Nanobody design against a bacterial integrase

The target is a bacterial integrase, or possibly one domain of it.

Target sequence: MLTSKDISDAKKRLNKPEGHHEHDDCIRIAYEWLDAQTITKSIGSRQYALKHMIERWAGRYVSQSDVEVAAELHPCIRGKYPFFNISSRLTEPSTTRLEAIGQAMTHHNRESHQTKDYSRHEDTAR

Starting nanobody (both chains are numbered sequentially): QVQLVESGGGLVQAEGSLRLSCLVSGDIVSISHMGWYRQAPGKQREFVARIRASGNTLYADSVRGRFTISKDNSKKTLYLQMGSLQPEDTAVYYCRLQSDDAYWGQGTQVTVSS

The predicted pose of the binder on its target:
């Protein structure tokens, strides 16, 4: 679990004072989503609605700025939103990643979540 | 082409320990996770443990608390530290690298005698 100190330090490194952050859990959610992905050598050029996919999966609003902080914290993610070194064959993360994240599943976003939007599924590919 | 070579298997007495290694070679263009699987004679291959590039781990219930998965990126090596071994842990252990495709090693035999 990312600590509040880790998150605060990452925000300082990014130095984007205009960034919108509702809760540290939104950053933790984005981190867990990114951590489920296949890491590639090259930064991809395919444009996804990443924040929307993340917030639907987790049932919680997540900003672009939350994703940027999460990417900064991740030891293997490189690039700039929405272009990261993740495979275009997106992996649906297991919801077990959300069990310790208090803000997950608190918004209506989950109703729009579609497993068919993902090429791979962590629950079946473990 | 990615290749995986397991080593460290052998014969050990119950309650003993072994450390398995998996050396990765070749050009890795993508990676989701690496893991260990095992297959006992006459049984289906089963999941043991996996570790993601980030270090996030997952274990099968049957090995949780006894086995530890780890990696050394500088040596391109995956490890499985197996403790408190029991005869039911007897199997061929396979290393797996999951990218967009899956790559498997040839396996290493672990035999636990009572």
């Amino acid at each position: 679990m990312l600590t509040s100190k880790d998150i605060s330090d990452a925000k300082k490194r990014l130095n984007k004072p205009e960034g919108h952050h509702e809760h540290d859990d939104c950053i933790r959610i984005a981190y867990e989503w990114l951590d489920a992905q296949t890491i590639t050598k090259s930064i991809g050029s395919r444009q996804y609605a990443l924040k929307h996919m993340i917030e639907r999966w987790a049932g919680r609003y997540v900003s672009q700025s939350d994703v940027e902080v999460a990417a900064e914290l991740h030891p293997c993610i490189r690039g700039k939103y929405p272009f990261f070194n993740i495979s275009s064959r997106l992996t649906e993360p297991s919801t077990t990643r959300l069990e310790a994240i208090g803000q997950a599943m608190t918004h209506h976003n989950r109703e729009s979540h579609q497993t068919k939007d993902y090429s791979r599924h962590e629950d079946t590919a473990r | 082409q990615v290749q995986l070579v397991e080593s460290g298997g052998g014969l050990v007495q119950a309650e003993g320990s072994l450390r398995l290694s998996c050396l990765v070679s070749g050009d890795i263009v993508s990676i989701s996770h690496m893991g260990w699987y095992r297959q006992a004679p006459g049984k289906q291959r089963e999941f043991v443990a996996r570790i993601r590039a980030s270090g996030n781990t997952l274990y099968a219930d049957s090995v949780r608390g006894r086995f530890t998965i780890s990696k050394d990126n500088s040596k391109k090596t995956l490890y499985l530290q197996m403790g408190s071994l029991q005869p039911e842990d007897t199997a061929v252990y396979y290393c797996r690298l999951q990218s967009d495709d899956a790559y498997w090693g040839q396996g290493t035999q672990v035999t636990v005698s009572s």

Every structure and outcome here is computed, and none comes from a binding measurement.

1. Q: How does the starting nanobody fare with p.Ser32Lys in CDR1, p.Arg50Lys in CDR2 and p.Asp100Glu in CDR3? A: This variant scores far below it. Originally, Ser32 rests against target Thr38, Arg50 lies near the like-charged target Arg97, and Asp100 hydrogen-bonds to target Ser87, Arg89 and Arg120. The variant cannot be placed reliably, so its contacts are unknown. The starting design remains the current lead.

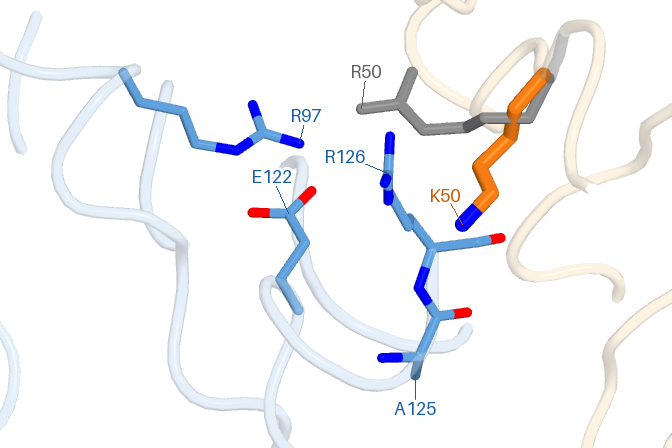
Close-up of p.Arg50Lys overlaid on the earlier pose, with the old side chain gray, the new one orange and target residues, including Arg97 and Glu122, blue. Throughout, dashed lines are the polar contacts of just the one model drawn; the discussion ignores those that don't recur across predictions.

2. Q: What comes of p.Arg52Lys in CDR2 with p.Ser99Val and p.Ala102Ser in CDR3? A: The set is predicted to be severely damaging and is dropped. Binder Arg52 bonds to the backbone of target Asp35 and Ala36 and forms a salt bridge with Glu122. Lysine keeps the charge but may not reproduce that network. With the variant's position uncertain, the other mutations could equally be responsible.

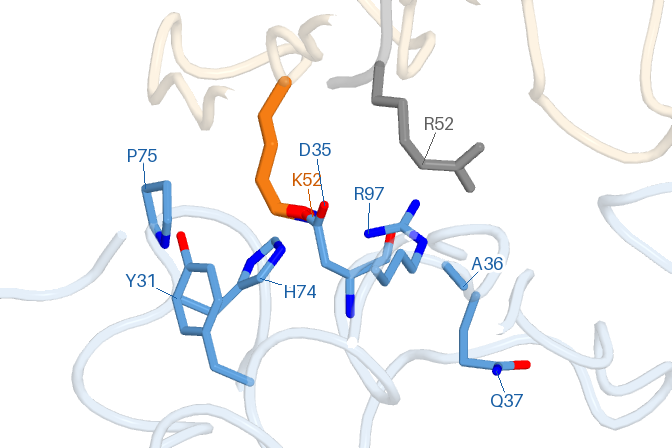
Close-up of p.Arg52Lys with target Asp35, Ala36 and Arg97.

3. Q: What about p.Ile31Asp in CDR1 with p.Arg52Thr and p.Ser54Ile in CDR2? A: These are predicted to destabilize the complex greatly, so the lead stays. No dependable arrangement emerges. Isoleucine lacks the hydroxyl that binder Ser54 offers target Asp35, and aspartate puts a charge where binder Ile31 meets target Ile39. Either could be costly.

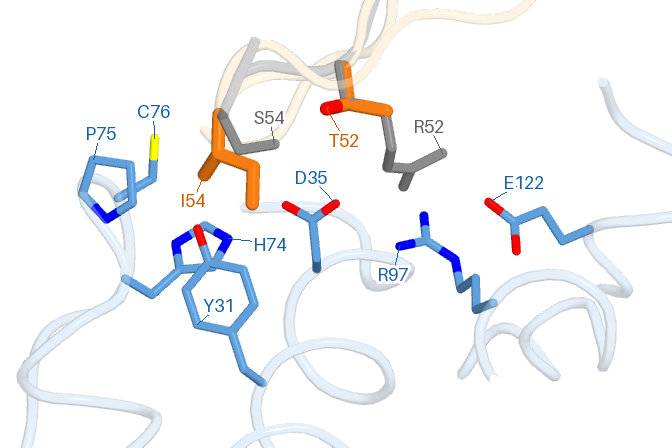
Overlay of p.Arg52Thr and p.Ser54Ile on the earlier pose, with target Asp35, Pro75 and Glu122.

4. Q: How do p.Ser30Val in CDR1 and p.Ser54Glu in CDR2 perform? A: The pair is expected to reduce affinity sharply and is set aside. In the lead, Ser30 lies against target Thr40 and Ser54 hydrogen-bonds to target Asp35. Glutamate would set one acid beside another, a plausible penalty, although the model is too uncertain to show it.

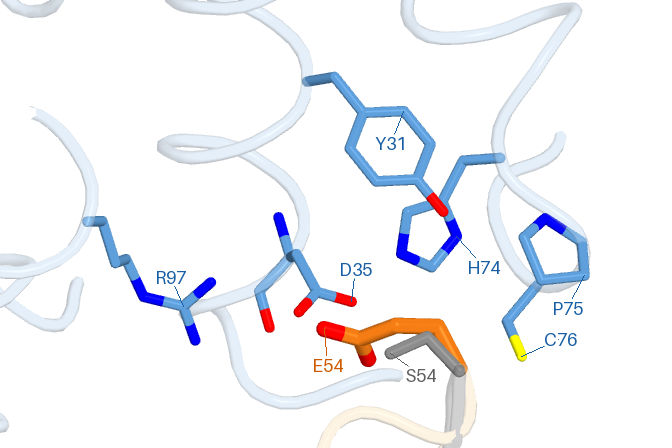
Overlay of p.Ser54Glu on the earlier pose, with target Asp35, His74 and Pro75.

5. Q: What happens with p.Arg52Thr in CDR2 plus p.Ser99Ala and p.Asp100Glu in CDR3? A: The combination is predicted to be advantageous, and all three mutations enter the current lead. Binder Thr52 hydrogen-bonds to target Asp35, giving up the arginine's salt bridge with Glu122 but also its closeness to the positive Arg97. Binder Glu100 keeps the aspartate's hydrogen bonds and, probably through its longer reach, adds packing on target Thr40 and salt bridges with Arg89 and Arg120. Binder Ala99 only grazes the target.

The nanobody also shifts, so that CDR1 loses backbone bonds to target Ile39 and Lys41 while its Ile31 gains packing on Ile39 and Thr40. No single mutation can take the credit. Thr52 and Glu100 each appeared in an earlier variant, so their effect seems to depend on what accompanies them.

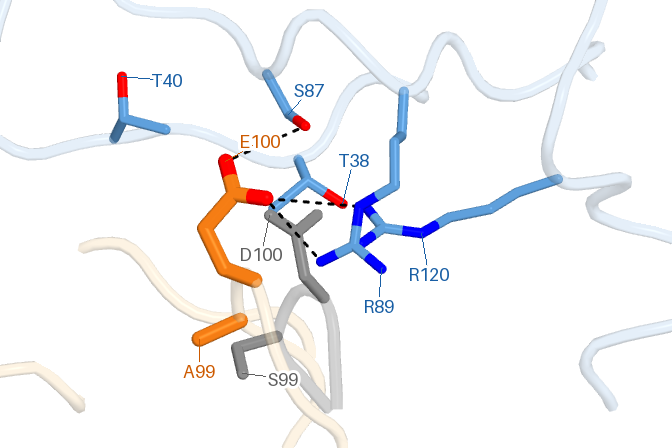
Close-up of p.Asp100Glu and p.Ser99Ala with target Thr40, Ser87, Arg89 and Arg120.

6. Q: How does this lead respond to p.Ile31Leu and p.His33Asn in CDR1 with p.Gln98Ile in CDR3? A: The variant scores far below it and is discarded. Binder Leu31 loses the isoleucine's hold on target Ile39, Thr40 and Lys41. Asn33 bonds to the backbone of target Gln37 but, unlike histidine, not to that of Asp35. Ile98 is as marginal a contact as glutamine was. Binder Val29 gains some packing, while Glu100 loses its salt bridge with target Arg89.

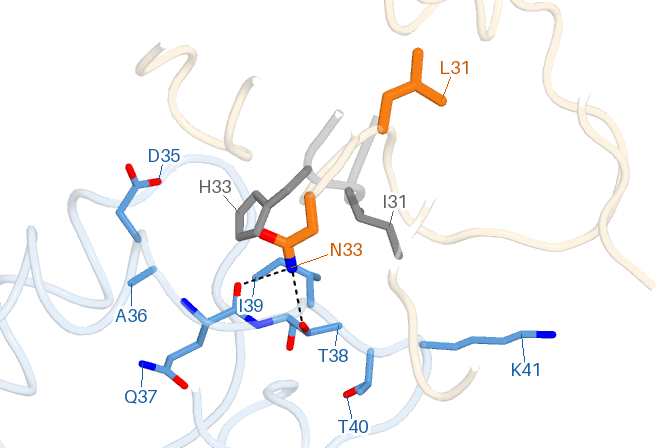
Close-up of p.His33Asn and p.Ile31Leu with target Asp35, Gln37, Ile39 and Lys41.

7. Q: And p.His33Asn with p.Gln98Ile, leaving Ile31 in place? A: A steep reduction in affinity is again expected, and the lead is unchanged. This time no reliable binding position is found. Leucine at 31 is therefore not needed for the drop, which here lies with Asn33, Ile98 or their pairing.

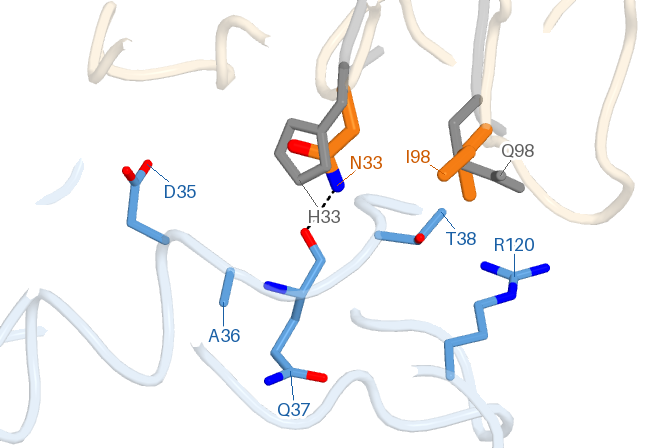
Close-up of p.His33Asn and p.Gln98Ile with target Gln37, Thr38 and Arg120.

8. Q: What is the effect of p.Asp27Glu and p.His33Ile in CDR1 with p.Arg50Phe in CDR2? A: They are predicted to destabilize the complex badly, and none is kept. In the lead, Asp27 pairs with target Lys41, His33 bonds to the target backbone, and Arg50 pairs with target Glu122. The new geometry is unresolved, but isoleucine and phenylalanine side chains cannot supply those last two polar interactions.

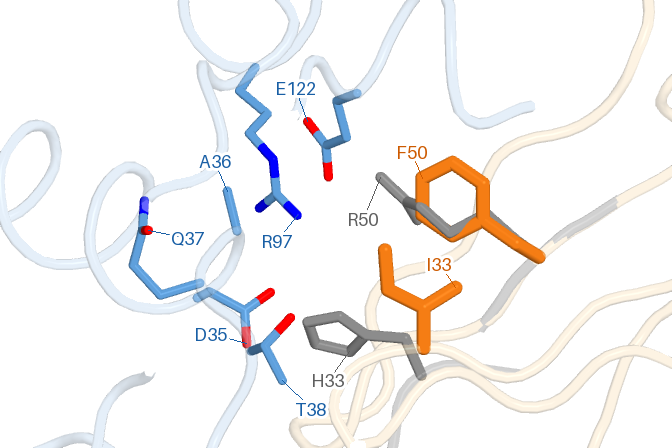
Overlay of p.His33Ile and p.Arg50Phe on the earlier pose, with target Gln37, Arg97 and Glu122.

9. Q: Where do p.Ile28Tyr in CDR1 and p.Arg50Tyr and p.Ser54Asp in CDR2 leave the design? A: It scores far below the lead, which stands. The variant has no trustworthy placement. Tyrosine at 50 would forfeit the salt bridge with target Glu122, and aspartate at 54 could repel target Asp35. Binder Ile28 only brushes target Lys41, so its role is unclear.

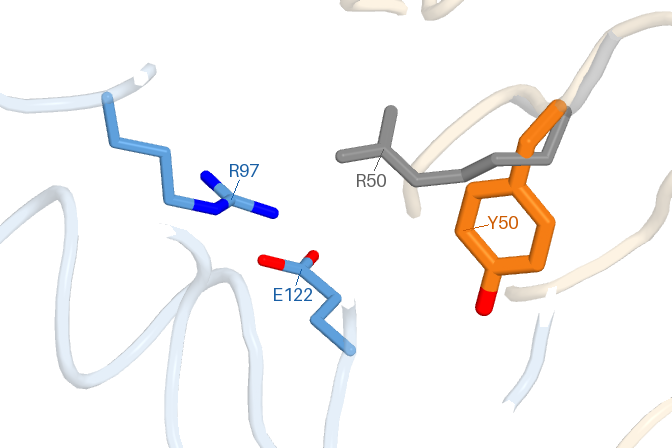
Overlay of p.Arg50Tyr on the earlier pose, with target Arg97 and Glu122.

10. Q: What follows from p.Ile31Asn, p.Asn56Ile and p.Asp101Phe, one in each CDR? A: The trio is predicted to be highly damaging and is left behind. Binder Asn56 and Asp101 make only glancing contact in the lead, whereas Ile31 packs along target Ile39 to Lys41. Polar asparagine may serve that surface poorly, though the uncertain model cannot confirm this.

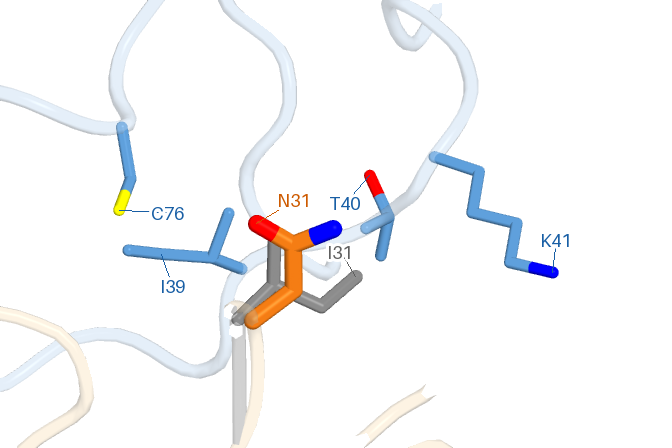
Overlay of p.Ile31Asn on the earlier pose, with target Ile39, Thr40 and Lys41.

11. Q: How do p.Ile31Ala in CDR1 and the reversion p.Glu100Asp in CDR3 turn out? A: Predicted affinity is greatly reduced, so neither is retained. The complex no longer models convincingly. Both side chains become shorter: alanine offers less packing surface to target Ile39, and aspartate may fall short of the salt bridges with target Arg89 and Arg120.

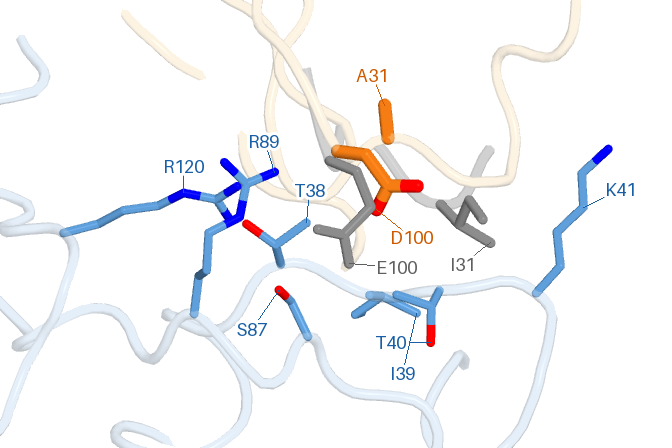
Overlay of p.Glu100Asp and p.Ile31Ala on the earlier pose, with target Ile39, Arg89 and Arg120.

12. Q: What do p.Arg96Glu and p.Gln98Ser, both in CDR3, do? A: They are predicted to destabilize the complex strongly, and the lead holds. Binder Arg96 has no lasting contact with the target, and Gln98 merely skims target Thr38 and Arg120. The contacts do not explain why the variant fails to settle into a clear position.

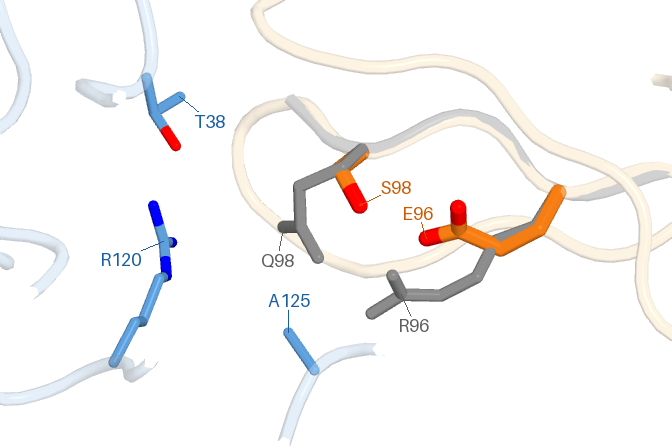
Overlay of p.Gln98Ser and p.Arg96Glu on the earlier pose, with target Thr38 and Arg120.

13. Q: What results from p.Asn56Gly in CDR2 and p.Glu100Gln in CDR3? A: This pair scores far below the lead and goes no further. Its docking is unreliable. Glutamine has roughly glutamate's shape without its charge, so it may suit the site between target Arg89 and Arg120 less well. Glycine could also loosen CDR2.

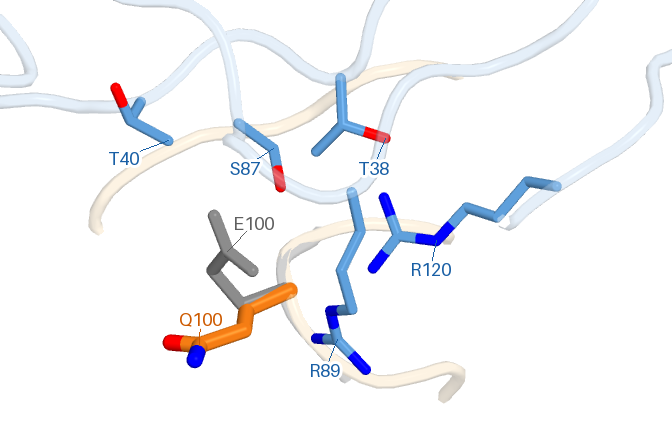
Overlay of p.Glu100Gln on the earlier pose, with target Ser87, Arg89 and Arg120.

14. Q: Suppose p.Glu100Gln comes instead with p.Arg50Thr in CDR2 and p.Gln98Ala in CDR3? A: A large loss of affinity is expected, leaving the lead as it is. No credible arrangement is obtained. The mutations remove the binder charges that face target Glu122, Arg89 and Arg120. Both Gln100 variants fare poorly, which suggests, without proving, that the acid matters.

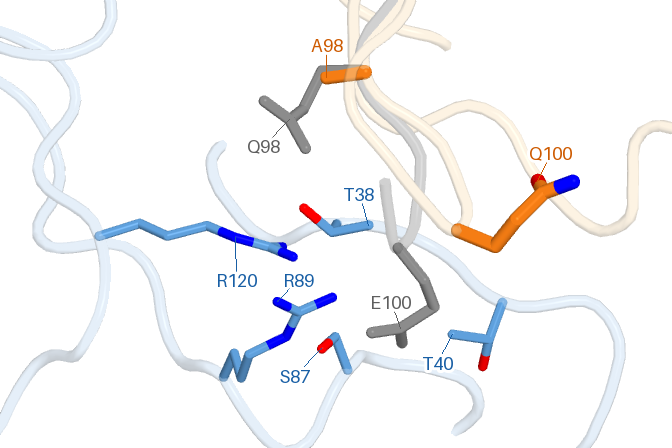
Overlay of p.Glu100Gln and p.Gln98Ala on the earlier pose, with target Thr38, Arg89 and Arg120.

15. Q: What is the outcome of p.Ile31Leu in CDR1, p.Asn56Ser in CDR2 and p.Ala102Asp in CDR3? A: They are expected to enhance affinity, and this variant becomes the current lead. Where Ala102 had no stable contact, binder Asp102 forms a salt bridge with target Arg120, a plausible but unisolated source of the gain. Leu31 packs against target Ile39 and Lys41, though not Thr40, and Ser56 stays peripheral. Binder framework Asp61 gains a backbone bond with target Ala125, while Glu100 loses its salt bridge with target Arg89.

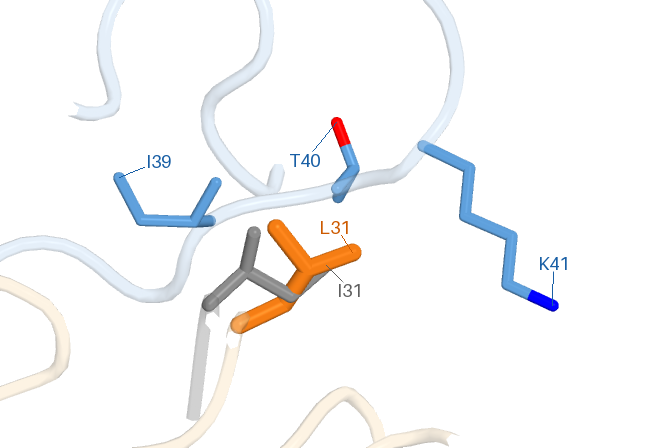
Close-up of p.Ile31Leu with target Ile39, Thr40 and Lys41.

16. Q: How do p.Val29Phe and p.His33Asn, both in CDR1, affect this lead? A: The variant scores above it, and both are carried forward. Binder Asn33 keeps the bond to the backbone of target Gln37 but loses histidine's packing there and its bond to Ala36. Phe29, like valine, makes no persistent contact. Binder Asp27 regains its salt bridge with target Lys41, perhaps because the loop settles differently. Since Asn33 is tolerated here, p.Gln98Ile becomes the likelier culprit in variants 6 and 7, although their background differs.

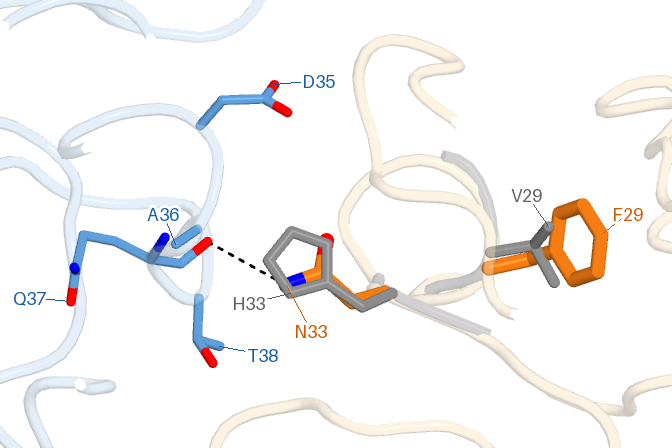
Close-up of p.His33Asn and p.Val29Phe with target Ala36, Gln37 and Thr38.

Variant 16 is the best design overall. It scores far above the starting nanobody, and its interface is predicted with confidence.

Final sequence: QVQLVESGGGLVQAEGSLRLSCLVSGDIFSLSNMGWYRQAPGKQREFVARITASGSTLYADSVRGRFTISKDNSKKTLYLQMGSLQPEDTAVYYCRLQAEDDYWGQGTQVTVSS

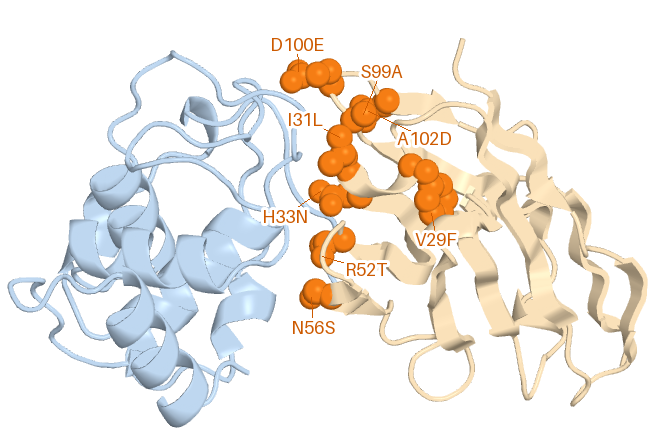
The whole final complex, with the target pale blue, the binder pale orange and side chains that differ from the start as orange spheres.

The predictions favor acidic CDR3 residues facing the target's loop arginines: Glu100, which hydrogen-bonds to Ser87, Arg89 and Arg120, and Asp102, which pairs with Arg120. In CDR2 they favor small hydroxyl side chains, Thr52 and Ser54, at the target's helical Asp35, with Arg50 pairing with target Glu122. In CDR1 they favor Asp27 opposite target Lys41, leucine or isoleucine at 31 against target Ile39 and Lys41, and a hydrogen-bonding residue at 33 for the Gln37 backbone. Binder Tyr37, Phe47, Leu58 and Asp61, never varied, support the target's Asp123 to Ala125 stretch.

The predictions disfavor variants with an acidic or bulky residue at 54, a small or polar one at 31, a neutral one at 100, or a replacement for Arg50 or Gln98. Every variant carries several mutations, so these preferences are inferences from combinations.